Side-chain substitutions in a nanobody against a CarD-like protein

The nanobody covered a mostly helical surface of a CarD-like protein from Erysipelotrichaceae, where nonpolar side chains lay among lysines and acidic residues. All structures and effects on binding described here were computed, not measured.

Target sequence: MISLYKVKDIVVYRRDVCRITGKKRSDFTGEQCYILEPYFPTSGSVSIQVPVSNKAGHIRDLITKEEINQLIIDTPDLETLESKPANMKSQYASLLKGNDISELVRIIKTSYGRNQERLEQHKKLASIDDEYLQIAEKYLYEELSVVLDLSIEDTKEYFEKEVAKLSLE

Starting nanobody, numbered sequentially along the chain: EVQLVESGGRLVRTGGSLRLSCAASGSTEAFDYFGWFRQAPGKEREVVALIGPDSGTEWHADFVKGRFTISRDNAKNTVYLQMNSLKPEDTAVYYCAAGKVFSKNHYWGQGTQVTVSS

In silico complex, binder last:
């Protein structure tokens, strides 16, 4: 069976950048599976088995450089979430469930805006905003960093600088 | 409320140097980026340089690379534009701007005139 991806290919699985390290037939289903390892492993990271068929659609290609440029151009006009304290977690979680990278930017914009409002009111930052900001930035900048061949930190600075040029105009 | 006040614009000869300053008052912790913009007569305003909160976050437009340098002094809440090798094409009103990277709330100074003579 010829599969779409090969061993050593870099893909995105449920927003996480992974490397395909092998293929294996499942003991339970008999289906051919990719073996995925996180590209940016942390303590407790485990390999993942995903059917080659990708029927659930959880595996996709890395974003292209052209798509990164378009994301930057679109960012100033991306709509933030409504600031409703009772359901911010639900709204953030809903955006994370999707596969659209622009939804990560919407989380980031929303959290930045809510943080600024709280600082202007001399309030502590909300822990829910910080939690989801960290998650969204991790997914966004990890994927972009692989494509741009930059460190995570340099990728964040690049993205923010390019967006700032458009936002200040 | 944040206020930005530019200073240092004046008449200089071609090849000369000039340093612009932008003094920020108010809550400067609310800003990620400062920028210098310029507008020549009959032209649209254009970005000259940007600077972020950390060292190494400077960006300069291609038409000023190697000649202009943006910097900031956080202790004085002041942003600078060092302008070297000035050309008549650099004649413009220079504006300081500040904002957050993902916010549409921007602050602008009143501008300072730079004139470069032959």
């Amino acid at each position: 069976m010829i599969s779409l991806y090969k061993v050593k290919d870099i893909v995105v699985y449920r927003r996480d950048v992974c490397r395909i390290t092998g293929k294996k037939r499942s003991d339970f289903t008999g289906e051919q599976c990719y073996i995925l390892e996180p590209y940016f492993p942390t303590s407790g990271s485990v390999s993942i088995q995903v059917p080659v068929s990708n029927k659930a659609g959880h595996i996709r290609d890395l974003i292209t450089k052209e798509e990164i440029n378009q994301l930057i151009i679109d960012t100033p006009d991306l709509e933030t979430l409504e600031s409703k304290p009772a359901n911010m977690k639900s709204q953030y979680a809903s955006l994370l469930k999707g596969n659209d990278i622009s939804e990560l930017v919407r989380i980031i914009k929303t959290s930045y805006g809510r943080n600024q409002e709280r600082l202007e009111q001399h309030k502590k930052l909300a822990s829910i905003d910080d939690e989801y900001l960290q998650i969204a930035e991790k997914y966004l900048y990890e994927e972009l960093s692989v494509v741009l061949d930059l460190s995570i930190e340099d990728t964040k600075e690049y993205f923010e600088k390019e967006v700032a040029k458009l936002s200040l105009e | 409320e944040v206020q930005l006040v530019e200073s240092g614009g004046r008449l200089v000869r071609t090849g000369g140097s000039l340093r612009l300053s932008c003094a920020a008052s108010g809550s400067t912790e609310a800003f990620d980026y400062f920028g210098w913009f310029r507008q020549a007569p009959g032209k649209e305003r254009e970005v000259v340089a940007l600077i972020g909160p950390d060292s190494g976050t400077e960006w300069h437009a291609d038409f000023v690379k190697g000649r202009f340098t943006i910097s900031r002094d956080n202790a004085k809440n002041t942003v600078y534009l060092q302008m070297n090798s000035l050309k008549p094409e650099d004649t413009a009103v220079y504006y300081c701007a500040a904002g957050k990277v993902f916010s549409k709330n921007h602050y602008w100074g009143q501008g300072t005139q730079v004139t470069v003579s032959s």

In the starting model, binder F102 in CDR3 sat among target I108, K109, Y112, F159 and V163. CDR2 faced the target helix bearing K161 and K165, while CDR1 and the framework reached target L168.

Round 1 combined L50D in CDR2 with F102N and K104I in CDR3, and predicted binding was far weaker. Originally, L50 had touched target A164 and K165, F102 had filled the site around target Y112, and K104 had formed a salt bridge with target D77. The variant could not be placed reliably, so a loss of nonpolar contact and charge pairing was only a likely explanation.

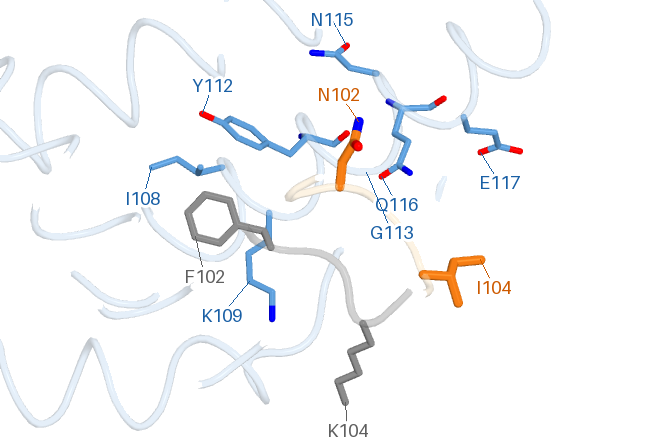
F102N and K104I overlaid on the earlier pose near target I108, K109 and Y112, with old side chains gray, new ones orange and target residues blue. Only one of the repeated predictions is pictured each time, with dashes for its possible hydrogen bonds; only those that persist from model to model count as bonds in the text.

Round 2, W59F and K104V, ranked lower than the starting design. The substitutions shrank the CDR2 ring that had rested against target K161 and K165 and removed the charge facing target D77. The pose was too uncertain to show which mattered.

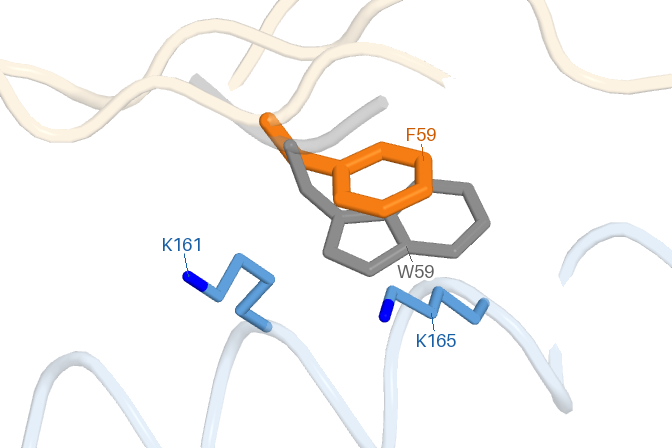
W59F beside target K161 and K165.

In round 3, W59D, V101D and H106F were strongly disfavored by the calculation. Binder V101 had contacted target Y112 and E160, and H106 had hydrogen-bonded to the backbone of target S167. No dependable pose emerged, but an aspartate near target E160 may have been repelled, and the ring at 59 was gone.

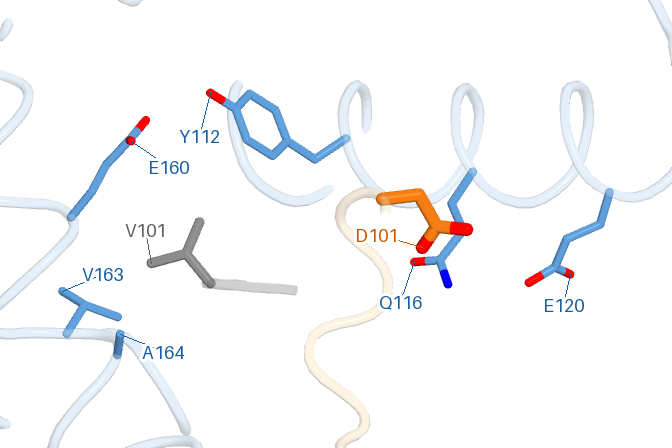
V101D overlaid on the earlier pose, with target Y112, E160 and V163.

Round 4 tested S103F alone, and predicted affinity was higher. The CDR3 serine had only grazed target Q116 and S167, whereas phenylalanine lay against target T80, K109 and G113. A glycine leaves room on a helix surface, which probably suited the flat ring. Binder F102 also gained a backbone hydrogen bond to target K109. This variant became the working design.

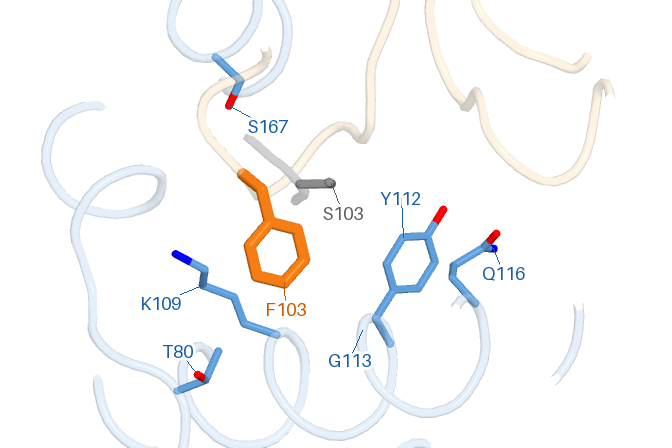
S103F with target T80, K109 and G113.

Round 5 paired V101L with the reversion F103S and ranked lower. Leucine added contact with target Y112 but lacked valine's backbone hydrogen bond to target S167. Serine gave up the patch around target G113, and binder F102 lost its bond to target K109. The reversion was the likelier cause, given round 4.

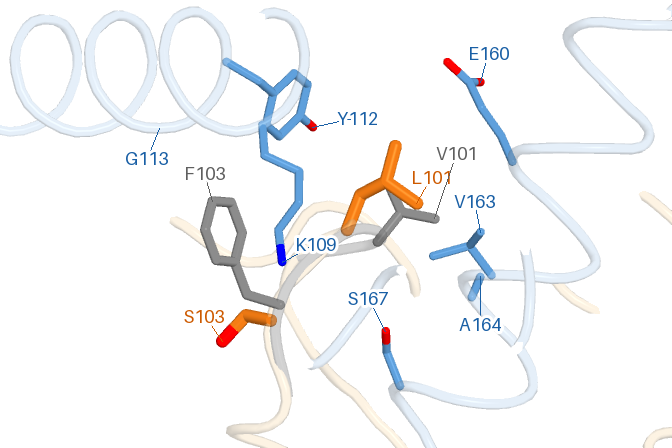
V101L and F103S with target Y112, G113 and S167.

With V101L and F102Y in round 6, predicted binding was stronger. Leucine again reached target Y112 while keeping target E160, V163 and A164. Tyrosine held the aromatic site, with backbone hydrogen bonds to target K109 and now S167. The larger pair may have filled the space between the helices better, although neither substitution was isolated. Both were carried forward.

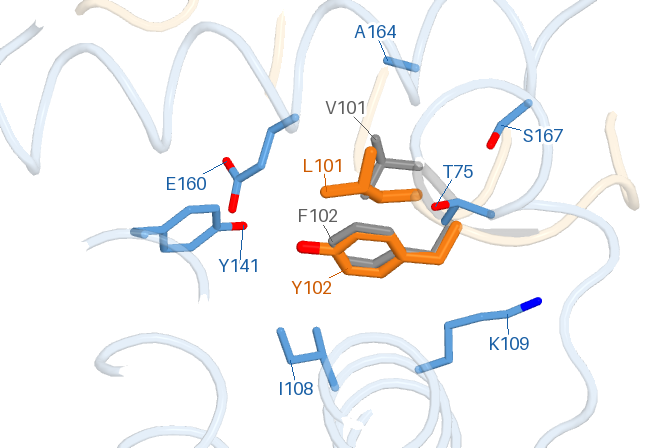
F102Y and V101L among target I108, K109, E160 and S167.

Round 7 introduced F34D, F103W and K104F and ranked far below the working design. Tryptophan kept only target G113 from the patch under F103. F104 found nonpolar contacts but forfeited the salt bridge to target D77, and binder Y102 lost both backbone hydrogen bonds. Position 34 in CDR1 hardly met the target in either form, so any cost there probably arose within the nanobody fold.

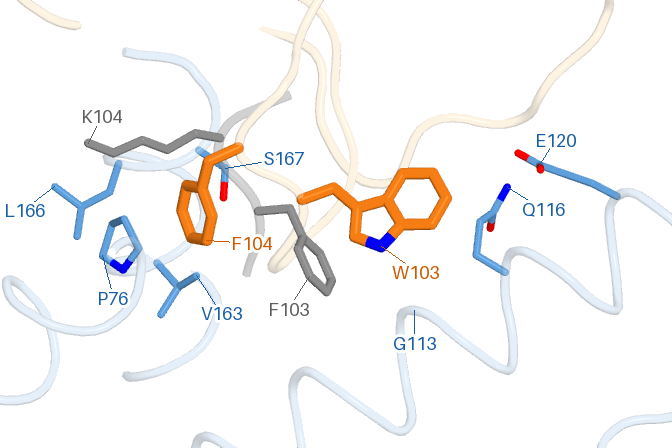
F103W and K104F near target P76, G113 and V163.

Round 8 brought D32N, A97I and K104S, and predicted affinity was much lower. In CDR1, asparagine lost the aspartate's hydrogen bond to target Y112, while S104 could not pair with target D77. I97 made closer contact with target L168, but binder F37 lost that residue, and binder L101 left target V163 and A164.

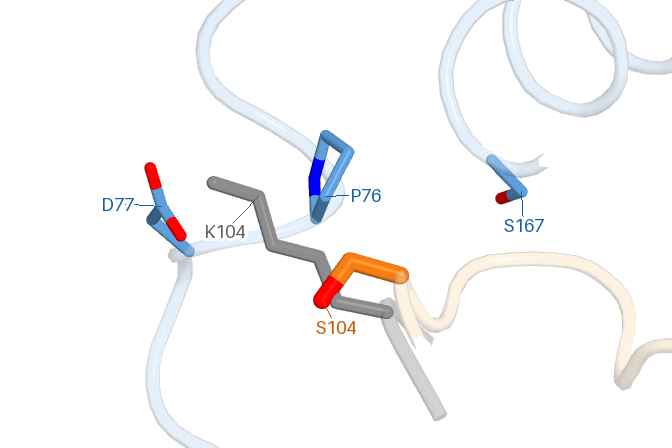
K104S with target P76, D77 and S167.

The round 9 substitutions, D32N, Y102F and F103T, were heavily disfavored by the calculation. N32 hydrogen-bonded to target Q116 instead of Y112, and F102 stayed in its site without the backbone bond to target S167. Threonine kept its own backbone bond but no longer covered target T80, K109 and G113, suggesting that it was too small to replace the ring.

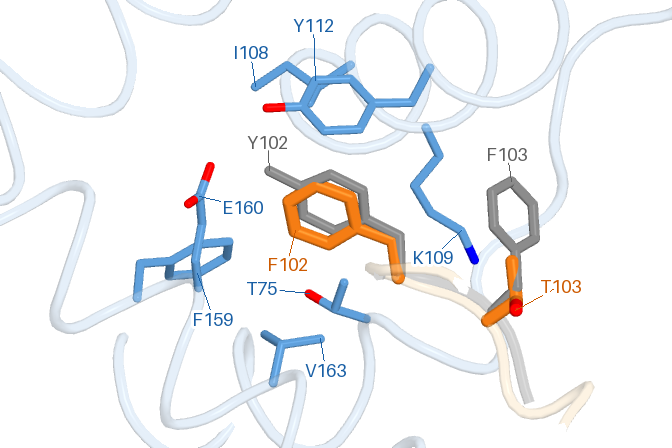
Y102F and F103T with target I108, K109, Y112 and F159.

In round 10, D32N, Y33V and T57F ranked higher and entered the working design. In CDR2, threonine had scarcely reached target K161, whereas phenylalanine spread across target E157, E160, K161 and A164. V33 touched target L168 as well as A164, and binder Y102 gained a hydrogen bond to target Y141. These additions plausibly outweighed the bond to target Y112 lost at position 32, though no single substitution could be credited.

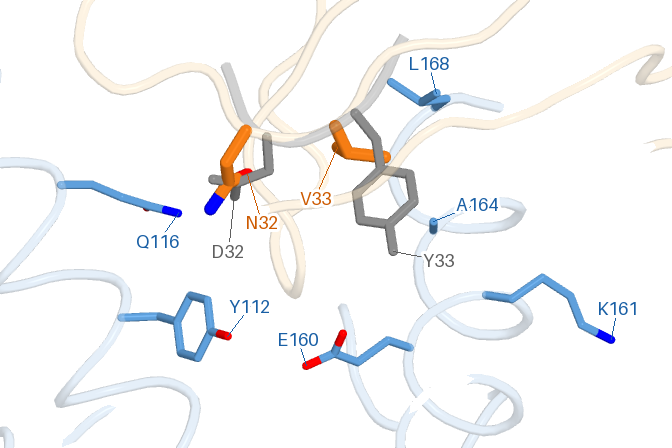
Y33V and D32N near target Y112, A164 and L168.

Round 11 tried F57L, L101V and F103Y, giving far weaker predicted binding. L57 retained only target K161, and V101 was almost out of contact. Y103 preserved most of the ring's contacts and added a hydrogen bond to the backbone of target K109, so the two smaller side chains seemed the likelier liabilities.

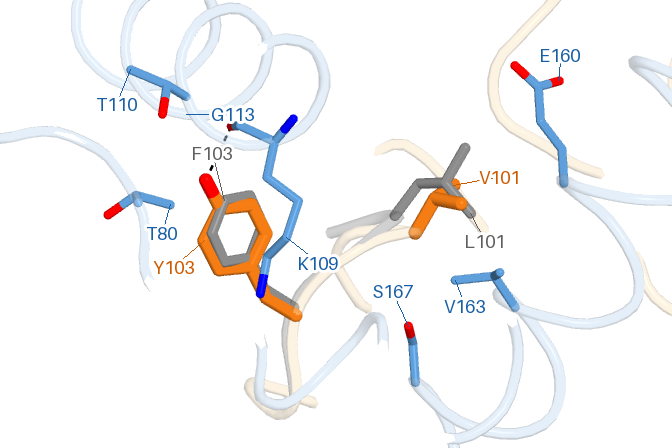
F103Y and L101V with target K109, G113, E160 and V163.

L50H, the sole substitution of round 12, ranked far lower. Leucine had touched target K165, and histidine reached target K161 and L168 as well. However, binder W59 lost target K161, and binder K100 and F103 lost target Q116. Hydrogen bonds were gained elsewhere, so the contacts did not readily explain the size of the drop. A polar ring may have been poorly accommodated between the lysines.

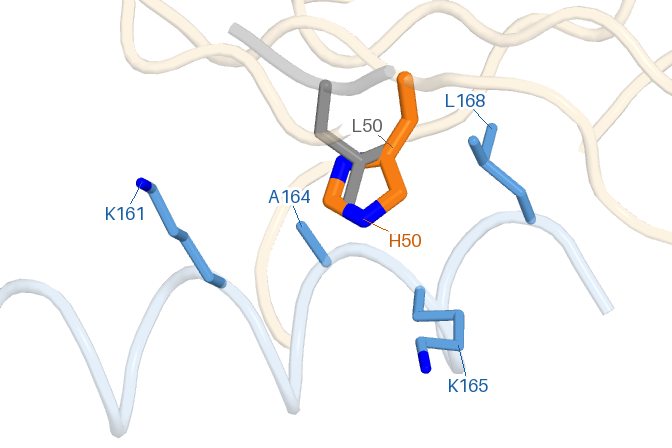
L50H among target K161, K165 and L168.

For N32L, L50S and A97M in round 13, predicted affinity was much lower. L32 found no stable partner, S50 lost target K165, and M97 merely kept alanine's contact with target L168. Binder L101 also lost target V163. The added nonpolar bulk apparently did not compensate for the smaller, polar residue at 50.

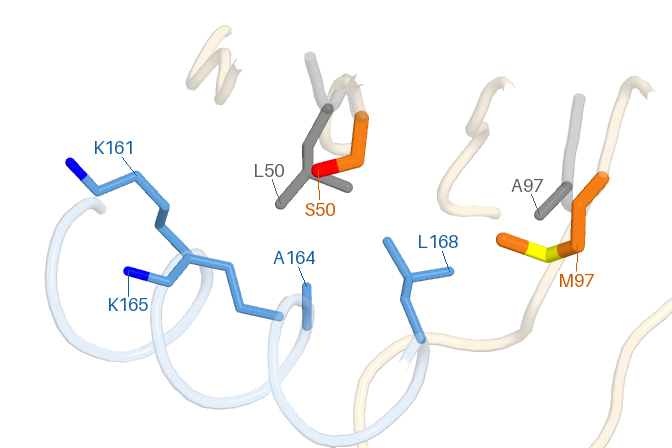
L50S and A97M near target K165 and L168.

Round 14 combined A30E with W59Q and was disfavored by the calculation. In CDR1, alanine had fitted against target Q116 and E120, whereas glutamate brought a like charge close to the latter. Q59 kept target K161 but lost K165. Either repulsion or the missing aromatic face could have contributed.

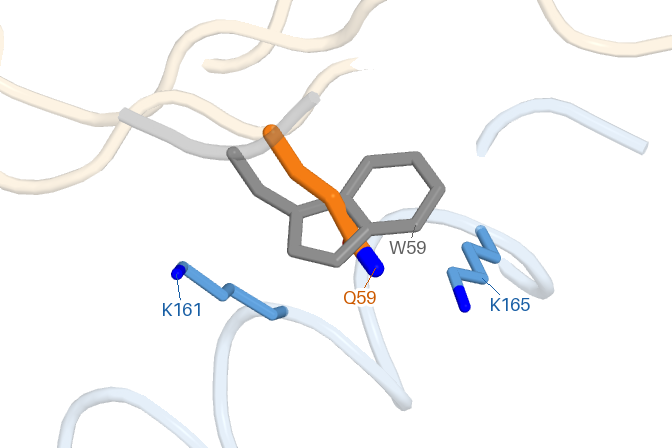
W59Q beside target K161 and K165.

In round 15, L50H, L101F and F103D made predicted binding far weaker. F101 touched the same target residues as leucine, while D103 abandoned target T80, K109, G113 and Q116. Histidine added target K161 and A164, but it had already been costly alone, so the decline could not be assigned to CDR3.

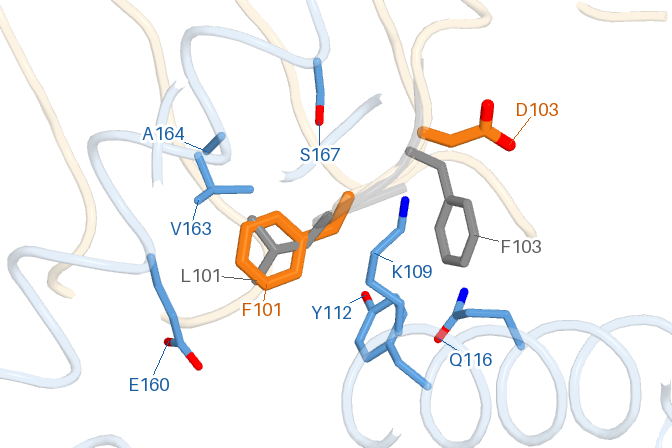
L101F and F103D with target K109, Y112, G113 and V163.

The round 16 variant, with E29S, N32H and F103G, ranked lower. Serine lost the glutamate's contacts with target L119 and H122, H32 made no lasting contact, and glycine kept only the backbone bond to target S167. Binder F31 newly met target Q116 and L119, which may have softened the loss of the ring.

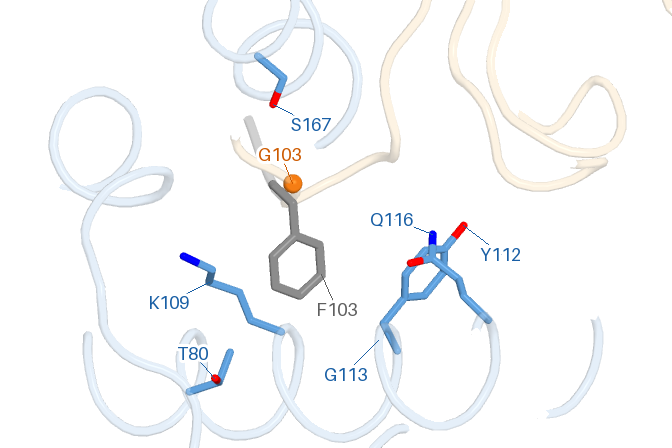
F103G with target T80, K109 and G113.

Round 17 introduced G52F, K104R and H106A, and predicted affinity was higher. In CDR2, phenylalanine reached target E160 and A164 where glycine had made no persistent contact. K104 had by then retained only target P76, and arginine restored the salt bridge to target D77. A106 still touched target L168 but lost histidine's hydrogen bond to target S167, while binder W108 gained one to the backbone of target L168. The new ring and charge pair were plausible contributors, and all three substitutions were kept.

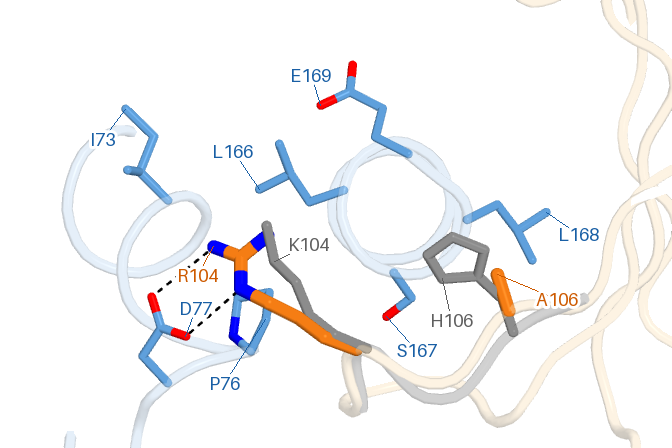
K104R and H106A with target P76, D77, S167 and L168.

The round 17 variant was the best design overall, ranking far higher than the start with a confidently predicted interface. It carried D32N, Y33V, G52F, T57F, V101L, F102Y, S103F, K104R and H106A.

Final sequence: EVQLVESGGRLVRTGGSLRLSCAASGSTEAFNVFGWFRQAPGKEREVVALIFPDSGFEWHADFVKGRFTISRDNAKNTVYLQMNSLKPEDTAVYYCAAGKLYFRNAYWGQGTQVTVSS

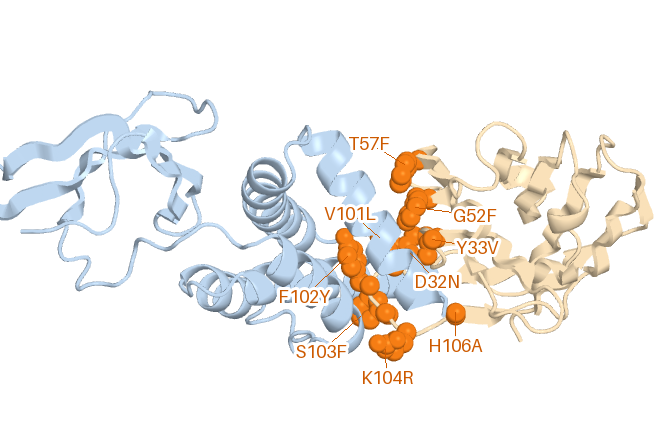
The final complex, with the target pale blue, the binder pale orange and side chains that differ from the start as orange spheres.

The predictions favored an interface centered on CDR3: leucine at 101 against target E160, V163 and A164, tyrosine at 102 among target I108, Y112 and F159, and phenylalanine at 103 over target G113. Of these, only the gain from F103 was shown in isolation. They also favored a positive side chain at 104 facing target D77. In CDR2, leucine at 50 and aromatic rings at 52, 57 and 59 covered the target helix from E157 to K165, probably using the nonpolar stems of its charged side chains.

The clearest substitution to avoid was histidine at 50. On the less direct evidence of combined substitutions, the predictions also disfavored small or acidic residues at 103, loss of the charge at 104, replacement of W59, and acidic side chains facing target E120 or E160.